# Design review: a helical minibinder for an archaeal LIM domain protein

The target, an archaeal LIM zinc-binding domain-containing protein: MMLGHLGKRAENIVCRVCGAVAEKPDSHHYVTGFGYVCRRCGLQPVVCDGCGAKVRRMTVTVLRGRTLCLNCYRVEREKGEKRIFKEHSANSVEEAFAAALENSPEGYVFVGIRLKPSSKQVWVAEYEREDIFLSRCS

The starting binder, 79 residues long: QKKKKKSKKERVEEIRQNIKKRSQEKKKIKKELKKIFQELIAQGPTLEEAQKILAPFPEKFRKLAMRLYKNYVALREAQ

A model of the two together, with the target as the first chain:
């Protein structure tokens, strides 16, 4: 008689889009990275953030804040995080920038640096994955 | 017909050479950005002047260099 789902019971399963309560444990679709959706909301078209195709909501995966069709999900999961943060010890802003530029990870662009709040010598460099950075340039 | 198709070994080698070429080009780009940014810091131009200095470069480089220079100027003025 158990539902077989960890922490998910029928009375706790609601559609993330419209709030409809699941009448049966299996009447809603689970969208990875998003949550449960009812049949109606699952059939609604959504736009893939990777390729722009309209696909049914129930078929997507949400990964790292992106709504992705199956093909784009497979590509995205092989990539690293959207942002990387690295600490550098430096005694000046010039030295901090030099360190950040020198140590940029492959496939990432240095996009900014700040002094760590509780430090006079530790800087936090922010790097953004190149494909994400270029998609925001306008 | 075989003249029109490359062997598996030849296709693998082309892929390897393309990967190596792209990696070398990315290293050149990173090196040029570092050099240009160091020159901007040394000259200390206004943001308007920096835009003019960067105008001859490809748009992607201009945007990145300007963003970083604005970040630098803001931090320099805060200190």
């Amino acid at each position: 008689m158990m539902l077989g789902h960890l922490g998910k019971r029928a009375e706790n399963i609601v559609c993330r889009v419209c709030g409809a309560v699941a009448e049966k444990p299996d009447s809603h679709h689970y969208v990875t990275g998003f949550g449960y959706v009812c049949r109606r909301c699952g059939l609604q078209p959504v736009v893939c953030d990777g390729c722009g195709a309209k696909v049914r909501r129930m078929t997507v995966t949400v990964l790292r804040g992106r709504t992705l069709c199956l093909n784009c999900y497979r590509v995205e999961r092989e990539k690293g995080e959207k942002r990387i943060f690295k600490e550098h010890s430096a005694n000046s802003v010039e030295e901090a920038f030099a360190a950040a530029l020198e140590n940029s990870p492959e496939g990432y662009v240095f996009v900014g640096i700040r002094l760590k709040p509780s430090s006079k010598q530790v800087w936090v460099a922010e790097y953004e994955r190149e494909d994400i950075f270029l998609s925001r340039c306008s | 017909q075989k003249k029109k198709k490359k062997s598996k070994k030849e296709r693998v080698e082309e892929i390897r050479q393309n990967i190596k070429k792209r990696s070398q080009e990315k290293k050149k780009i990173k090196k040029e950005l570092k050099k240009i940014f160091q020159e901007l810091i040394a000259q200390g131009p206004t943001l308007e002047e920096a835009q003019k200095i960067l105008a001859p470069f490809p748009e992607k480089f201009r945007k990145l260099a300007m963003r970083l220079y604005k970040n630098y100027v803001a931090l320099r003025e805060a200190q």

The site centers on a target helix bearing Val93, Glu94, Phe97, Leu101 and Glu102, and on the neighboring strand from Val109 to Ile113. Target Phe133, Leu134 and the C-terminal tail lie to one side.

From helix 1 of the starting binder, Phe37 rests on target Phe97 and Leu101, and Lys34 pairs with target Glu102. From helix 3, Leu64, Leu68, Tyr72 and Leu75 cover nonpolar surface, Arg67 and Asn71 hydrogen-bond to the target strand's backbone, and Arg76 pairs with target Glu94.

All structures and binding outcomes here are computer predictions, not measurements. Each design mutates the current lead, initially the starting binder.

## Design 1: Arg67Lys and Tyr72Thr

The model suggests that Arg67Lys with Tyr72Thr leaves affinity far lower than before. No reliable pose emerges, so only the old contacts offer clues. Arg67 hydrogen-bonds to the backbone of target Val111, while Tyr72 covers target Val93, Glu94 and Phe97. Lysine may not reproduce that bond, and threonine is probably too small to replace the ring.

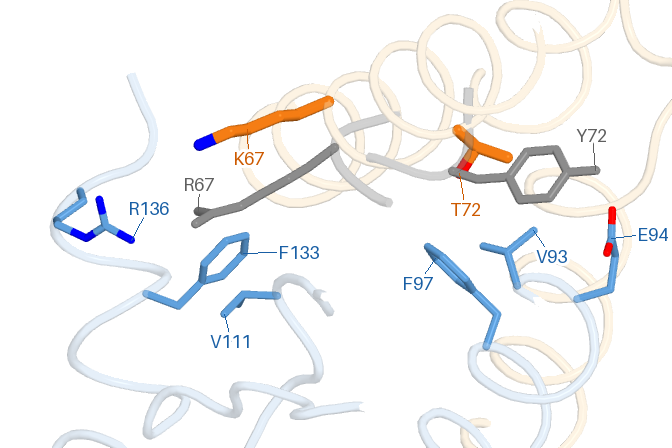
Tyr72Thr and Arg67Lys overlaid on the earlier pose near target Val93, Glu94, Phe97 and Val111, with old side chains gray, new ones orange and target residues blue. Each close-up shows one of several predicted models, with close polar atoms joined by dashes; the description keeps to bonds found in a majority of the models.

## Design 2: Lys63Gln and Leu68Thr

Predicted affinity with Lys63Gln and Leu68Thr is compromised. Gln63 only grazes target Cys137, where the lysine has no lasting contact. Leu68 sits on target Phe110 and Val111; Thr68 touches Phe110 and Phe97 instead, and the binder's Arg67 loses its backbone bond. A short, polar side chain plausibly suits this greasy spot less well.

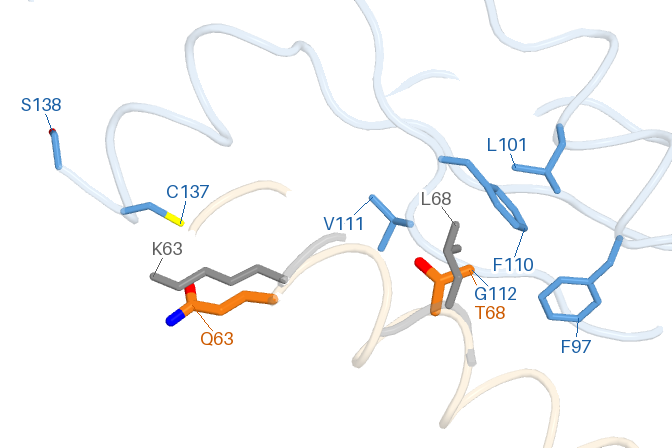
Leu68Thr and Lys63Gln with target Phe97, Phe110, Val111 and Cys137.

## Design 3: Leu68Phe and Asn71Arg

The Leu68Phe, Asn71Arg variant is expected to bind much more weakly than the current lead. The model cannot place it with confidence. Asn71 lies against target Phe97 and hydrogen-bonds to the backbone of target Ile113, a job suited to a compact amide. Both replacements are larger, so crowding along the strand is a reasonable guess.

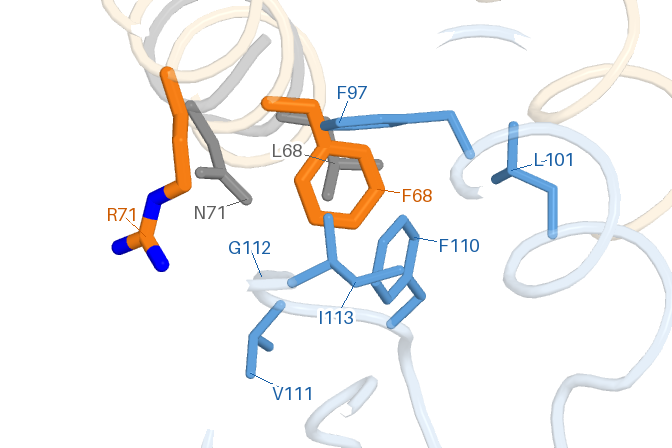
Leu68Phe and Asn71Arg overlaid on the earlier pose, near target Phe97, Phe110, Val111 and Ile113.

## Design 4: Leu33Asn and Leu68Met

According to the model, Leu33Asn with Leu68Met lowers affinity. Asn33 gives up the leucine's marginal touch on target Leu101. Met68 keeps target Phe110 but not Val111, and the binder's Arg67 again loses its bond to Val111. Methionine is nonpolar too, so leucine's branched shape may matter, though the change at 33 could contribute.

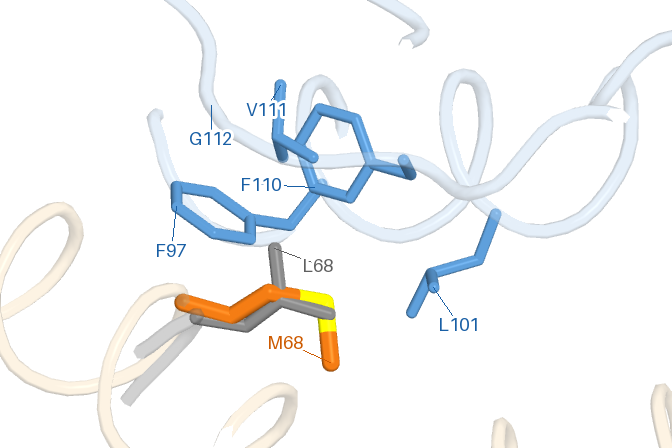
Leu68Met beside target Phe97, Leu101, Phe110 and Val111.

## Design 5: Phe37Leu and Leu68Lys

Phe37Leu and Leu68Lys severely compromise predicted affinity. There is no trustworthy pose to inspect. The original residues together cover target Phe97, Leu101, Phe110 and Val111. Burying a lysine's charge there would be costly, which makes Leu68Lys the likelier culprit, although neither mutation is tested alone.

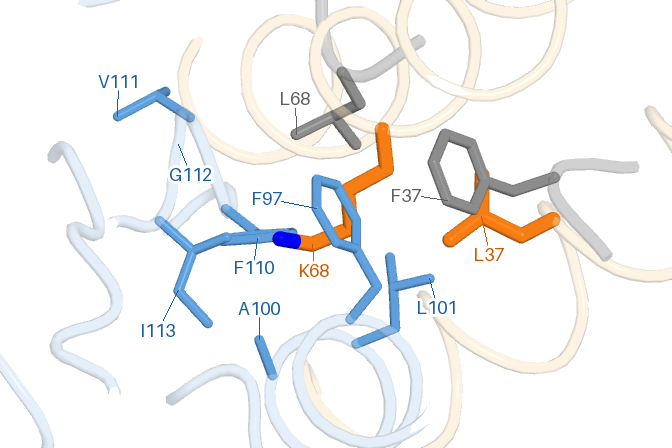
Leu68Lys and Phe37Leu overlaid on the earlier pose, near target Phe97, Leu101, Phe110 and Val111.

## Design 6: Leu64Met and Arg76Leu

With Leu64Met and Arg76Leu, binding is predicted to be much weaker than the current lead's. The binder shifts on the target. Met64 retains target Phe133 but loses Val109, and Leu76 has no stable partner in place of the salt bridge to target Glu94. Changing two widely spaced contacts may unsettle helix 3.

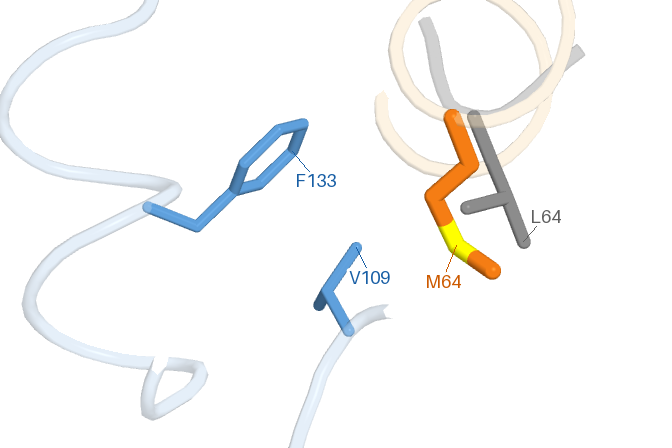
Leu64Met with target Val109 and Phe133, the old binder overlaid on the new pose.

## Design 7: Phe37Asp and Lys60Glu

The model puts affinity far lower after Phe37Asp and Lys60Glu. It finds no convincing pose. Aspartate would bring a charge to the nonpolar surface of target Phe97 and Leu101, probably a poor exchange for a ring. Lys60 only brushes target Leu134, so its contacts say little about the charge reversal.

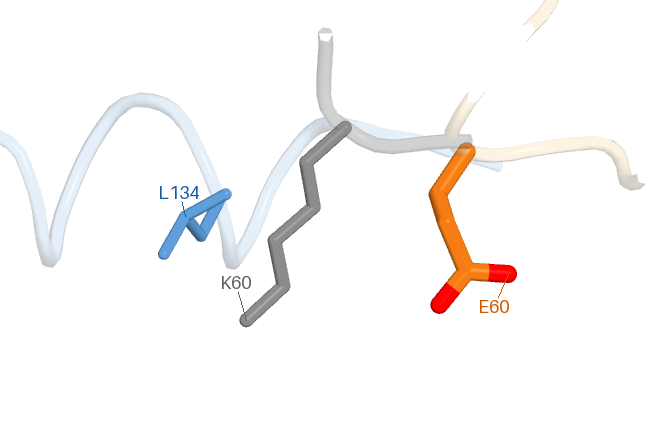
Lys60Glu overlaid on the earlier pose, next to target Leu134.

## Design 8: Lys63Arg and Leu68Met

For Lys63Arg with Leu68Met, computed affinity is reduced. Arg63 now lies against target Cys137 and hydrogen-bonds to its backbone, while Met68 touches target Leu101 and Phe110. The binder's Arg67 gains target Glu128 and Phe133 but drops its bond to Val111. That loss accompanies both Met68 designs, suggesting that new contacts elsewhere do not make up for a poorer fit on the strand. The starting binder remains the current lead.

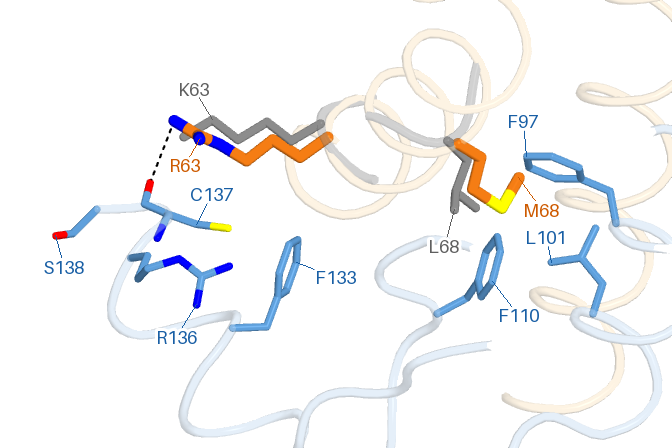
Leu68Met and Lys63Arg with target Leu101, Phe110, Phe133 and Cys137.

## Design 9: Phe37Ile and Arg76Lys

The Phe37Ile, Arg76Lys variant is expected to bind more strongly than the current lead. Ile37 keeps target Leu101 and leaves Phe97, which the binder's Ile41 now contacts and its Leu75 no longer does. Lys76 preserves the salt bridge to target Glu94 and adds packing against Val93 and Glu94. Either the repacking or the lysine's fit could explain the gain. Both mutations carry forward into the new current lead.

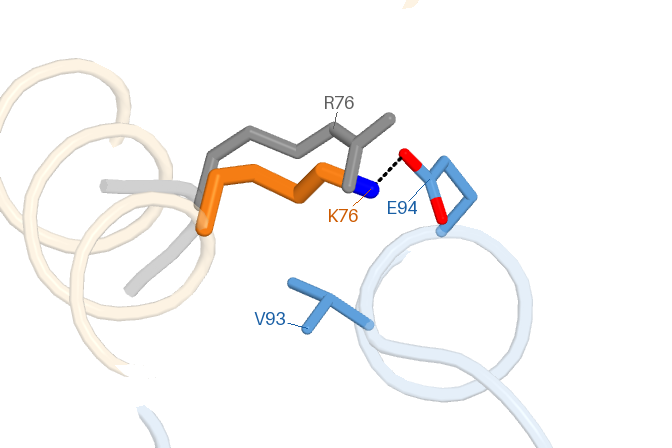
Arg76Lys beside target Val93 and Glu94.

## Design 10: Lys30Arg and Asn71Tyr

The model suggests that Lys30Arg with Asn71Tyr sharply lowers affinity. Position 30 trades backbone hydrogen bonds with target Pro105 and Tyr108 for one with Ser104, and its own backbone bonds to target Glu130. Tyr71 rests on target Gly112, without the asparagine's Phe97 contact or Ile113 bond. As in design 3, a large residue at 71 may disrupt the fit along the strand.

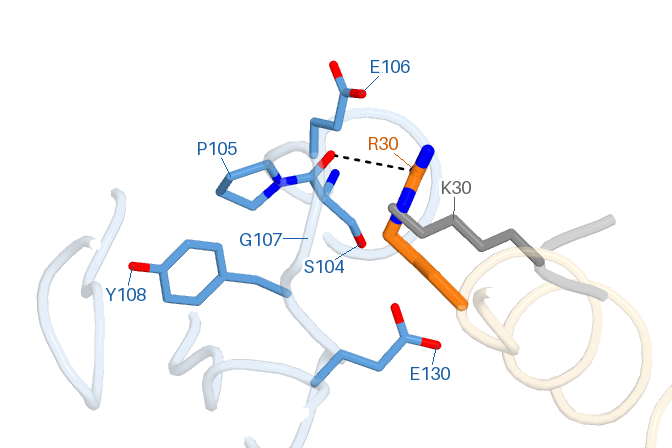
Lys30Arg among target Ser104, Pro105, Tyr108 and Glu130.

## Design 11: Ile37Ala and Lys60Glu

Predicted affinity with Ile37Ala and Lys60Glu is badly compromised. Ala37 no longer holds target Leu101, presumably for lack of reach. Glu60 keeps target Cys137 but swaps Leu134 for Phe133. Both Lys60Glu designs also remove a large nonpolar residue at 37, so the cost of the glutamate itself is unknown.

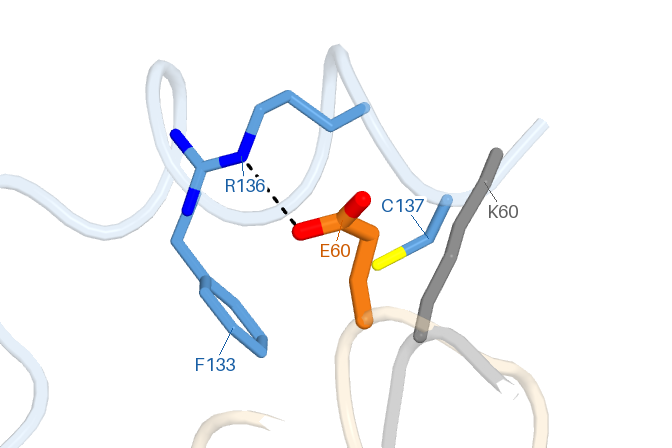
Lys60Glu with target Phe133, Arg136 and Cys137, the old binder overlaid on the new pose.

## Design 12: Glu59Asp and Lys76Pro

The Glu59Asp, Lys76Pro variant should, by the model, bind far more weakly than the current lead. Its placement is unresolved. Glu59 has only a glancing contact with target Ser138, whereas Lys76 engages target Val93 and Glu94. Proline removes the charge and may distort the end of helix 3, making it the stronger suspect.

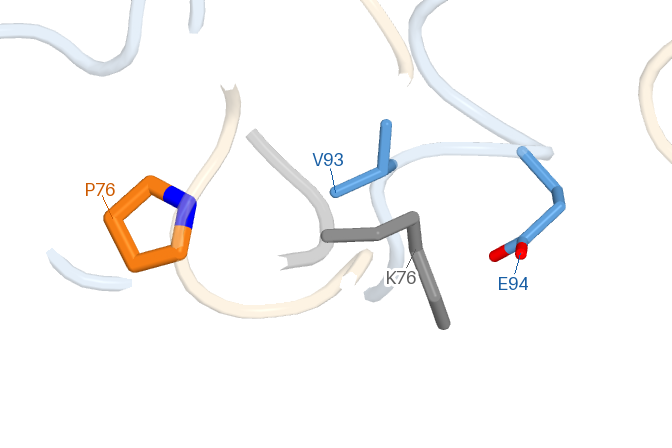
Lys76Pro overlaid on the earlier pose, near target Val93 and Glu94.

## Design 13: Tyr72Phe and Leu75Phe

The model leaves affinity about where it was after Tyr72Phe and Leu75Phe. Phe72 still covers target Val93, Glu94 and Phe97 without the hydrogen bond to Glu94, so the hydroxyl appears dispensable. Phe75 keeps target Val93 and Trp123 and exchanges Ile113 for Arg114 and Leu115. This edge seems to have room for a ring, though the two effects could cancel. Neither mutation is adopted here.

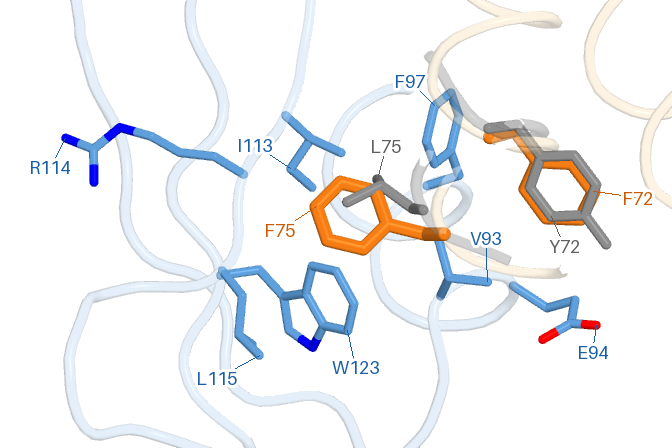
Leu75Phe and Tyr72Phe with target Val93, Glu94, Phe97, Leu115 and Trp123.

## Design 14: Ile41Thr and Lys76Leu

Computed affinity with Ile41Thr and Lys76Leu is diminished. Thr41 loses target Phe97, although the binder's Ile37 picks it up. Leu76 touches target Val93 but cannot form a salt bridge, and the binder's Tyr72 also loses its hydrogen bond to target Glu94. Together with design 6, this suggests that the carboxylate favors a positive partner.

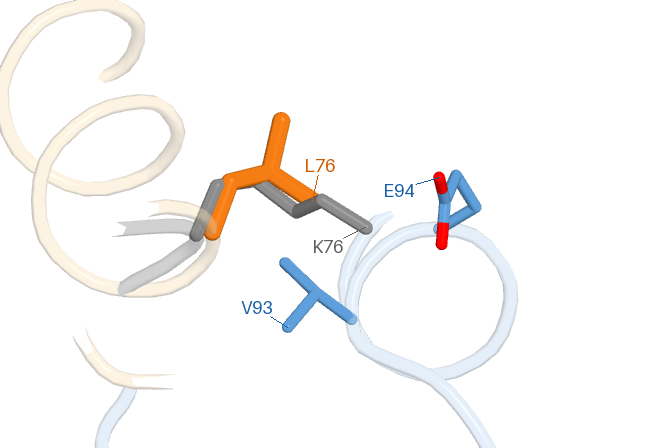
Lys76Leu beside target Val93 and Glu94.

## Design 15: Glu25Leu and Tyr72Phe

The Glu25Leu, Tyr72Phe variant is predicted to bind more strongly than the current lead. Glu25 has no regular partner, but Leu25 settles against target Leu134. Phe72 keeps the tyrosine's packing and sheds its hydrogen bond. A few contacts lapse, including binder Leu64 with target Val109. The new leucine pairing is a plausible source of the gain, but it is not isolated from Tyr72Phe. Both mutations enter the current lead.

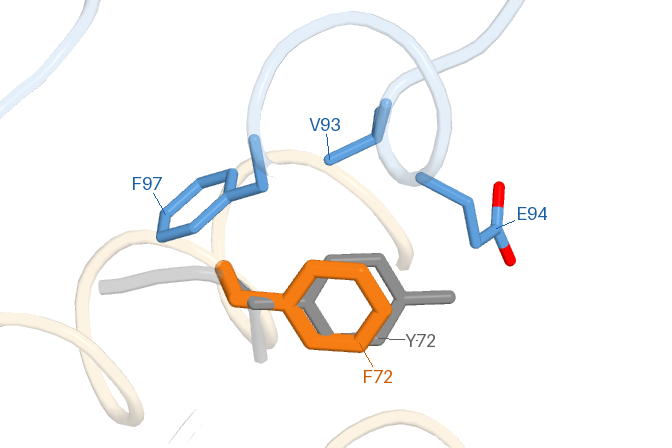
Tyr72Phe against target Val93, Glu94 and Phe97.

## Design 16: Arg67Phe and Phe72Asn

The model suggests that Arg67Phe with Phe72Asn leaves affinity far below the current lead's. No dependable pose results. Phenylalanine's side chain cannot hydrogen-bond to target Val111, and asparagine offers little cover for target Val93 and Phe97. As in design 1, both positions change together, so their shares cannot be separated.

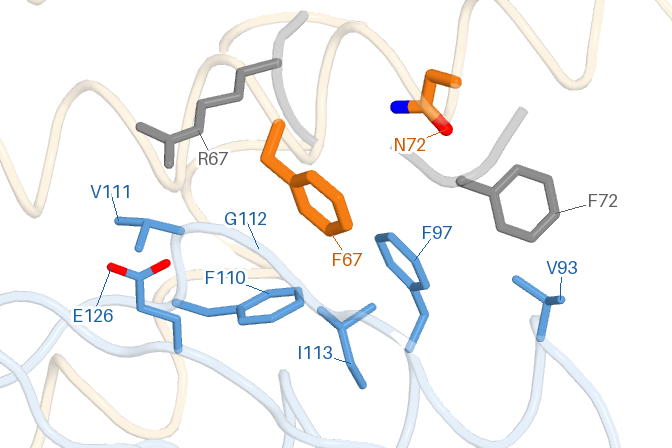
Arg67Phe and Phe72Asn overlaid on the earlier pose, near target Val93, Phe97, Phe110 and Val111.

## The final design

The best overall is design 15, which carries Glu25Leu, Phe37Ile, Tyr72Phe and Arg76Lys. Its interface is modelled with confidence, and its predicted binding is far stronger than the starting binder's.

The final sequence: QKKKKKSKKERVEEIRQNIKKRSQLKKKIKKELKKIIQELIAQGPTLEEAQKILAPFPEKFRKLAMRLYKNFVALKEAQ

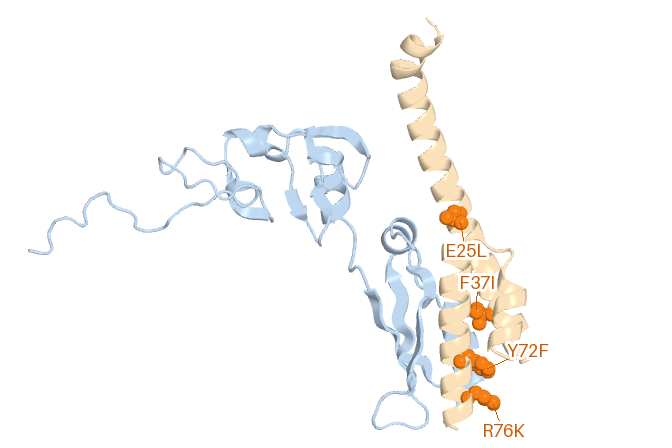
The final complex, with the target pale blue, the binder pale orange and side chains that differ from the start as orange spheres.

## What this target wants

Because mutations come in pairs, these preferences are inferences. The predictions favor a nonpolar core on helix 3: Leu64 against target Val111 and Phe133, Leu68 against target Phe110 and Val111, an aromatic ring at 72 over target Val93 and Phe97, and leucine or phenylalanine at 75 beside target Trp123. Helix 1 extends it with Ile37 on target Leu101, Ile41 on target Phe97 and Leu25 on target Leu134.

The favored polar residues are Arg67 and Asn71, which bond to the target strand's backbone, and a positive residue at 76 facing target Glu94. The final model also has Lys34 paired with target Glu102, an untested contact, and Lys60 bonded to the backbone of target Leu134 and Arg136.

The predictions argue against small or charged residues at 37, small polar ones at 41 or 72, bulky ones at 71, and leucine or proline at 76. Leu68 and Arg67 are best left alone, since every design that replaces either is predicted to bind more weakly.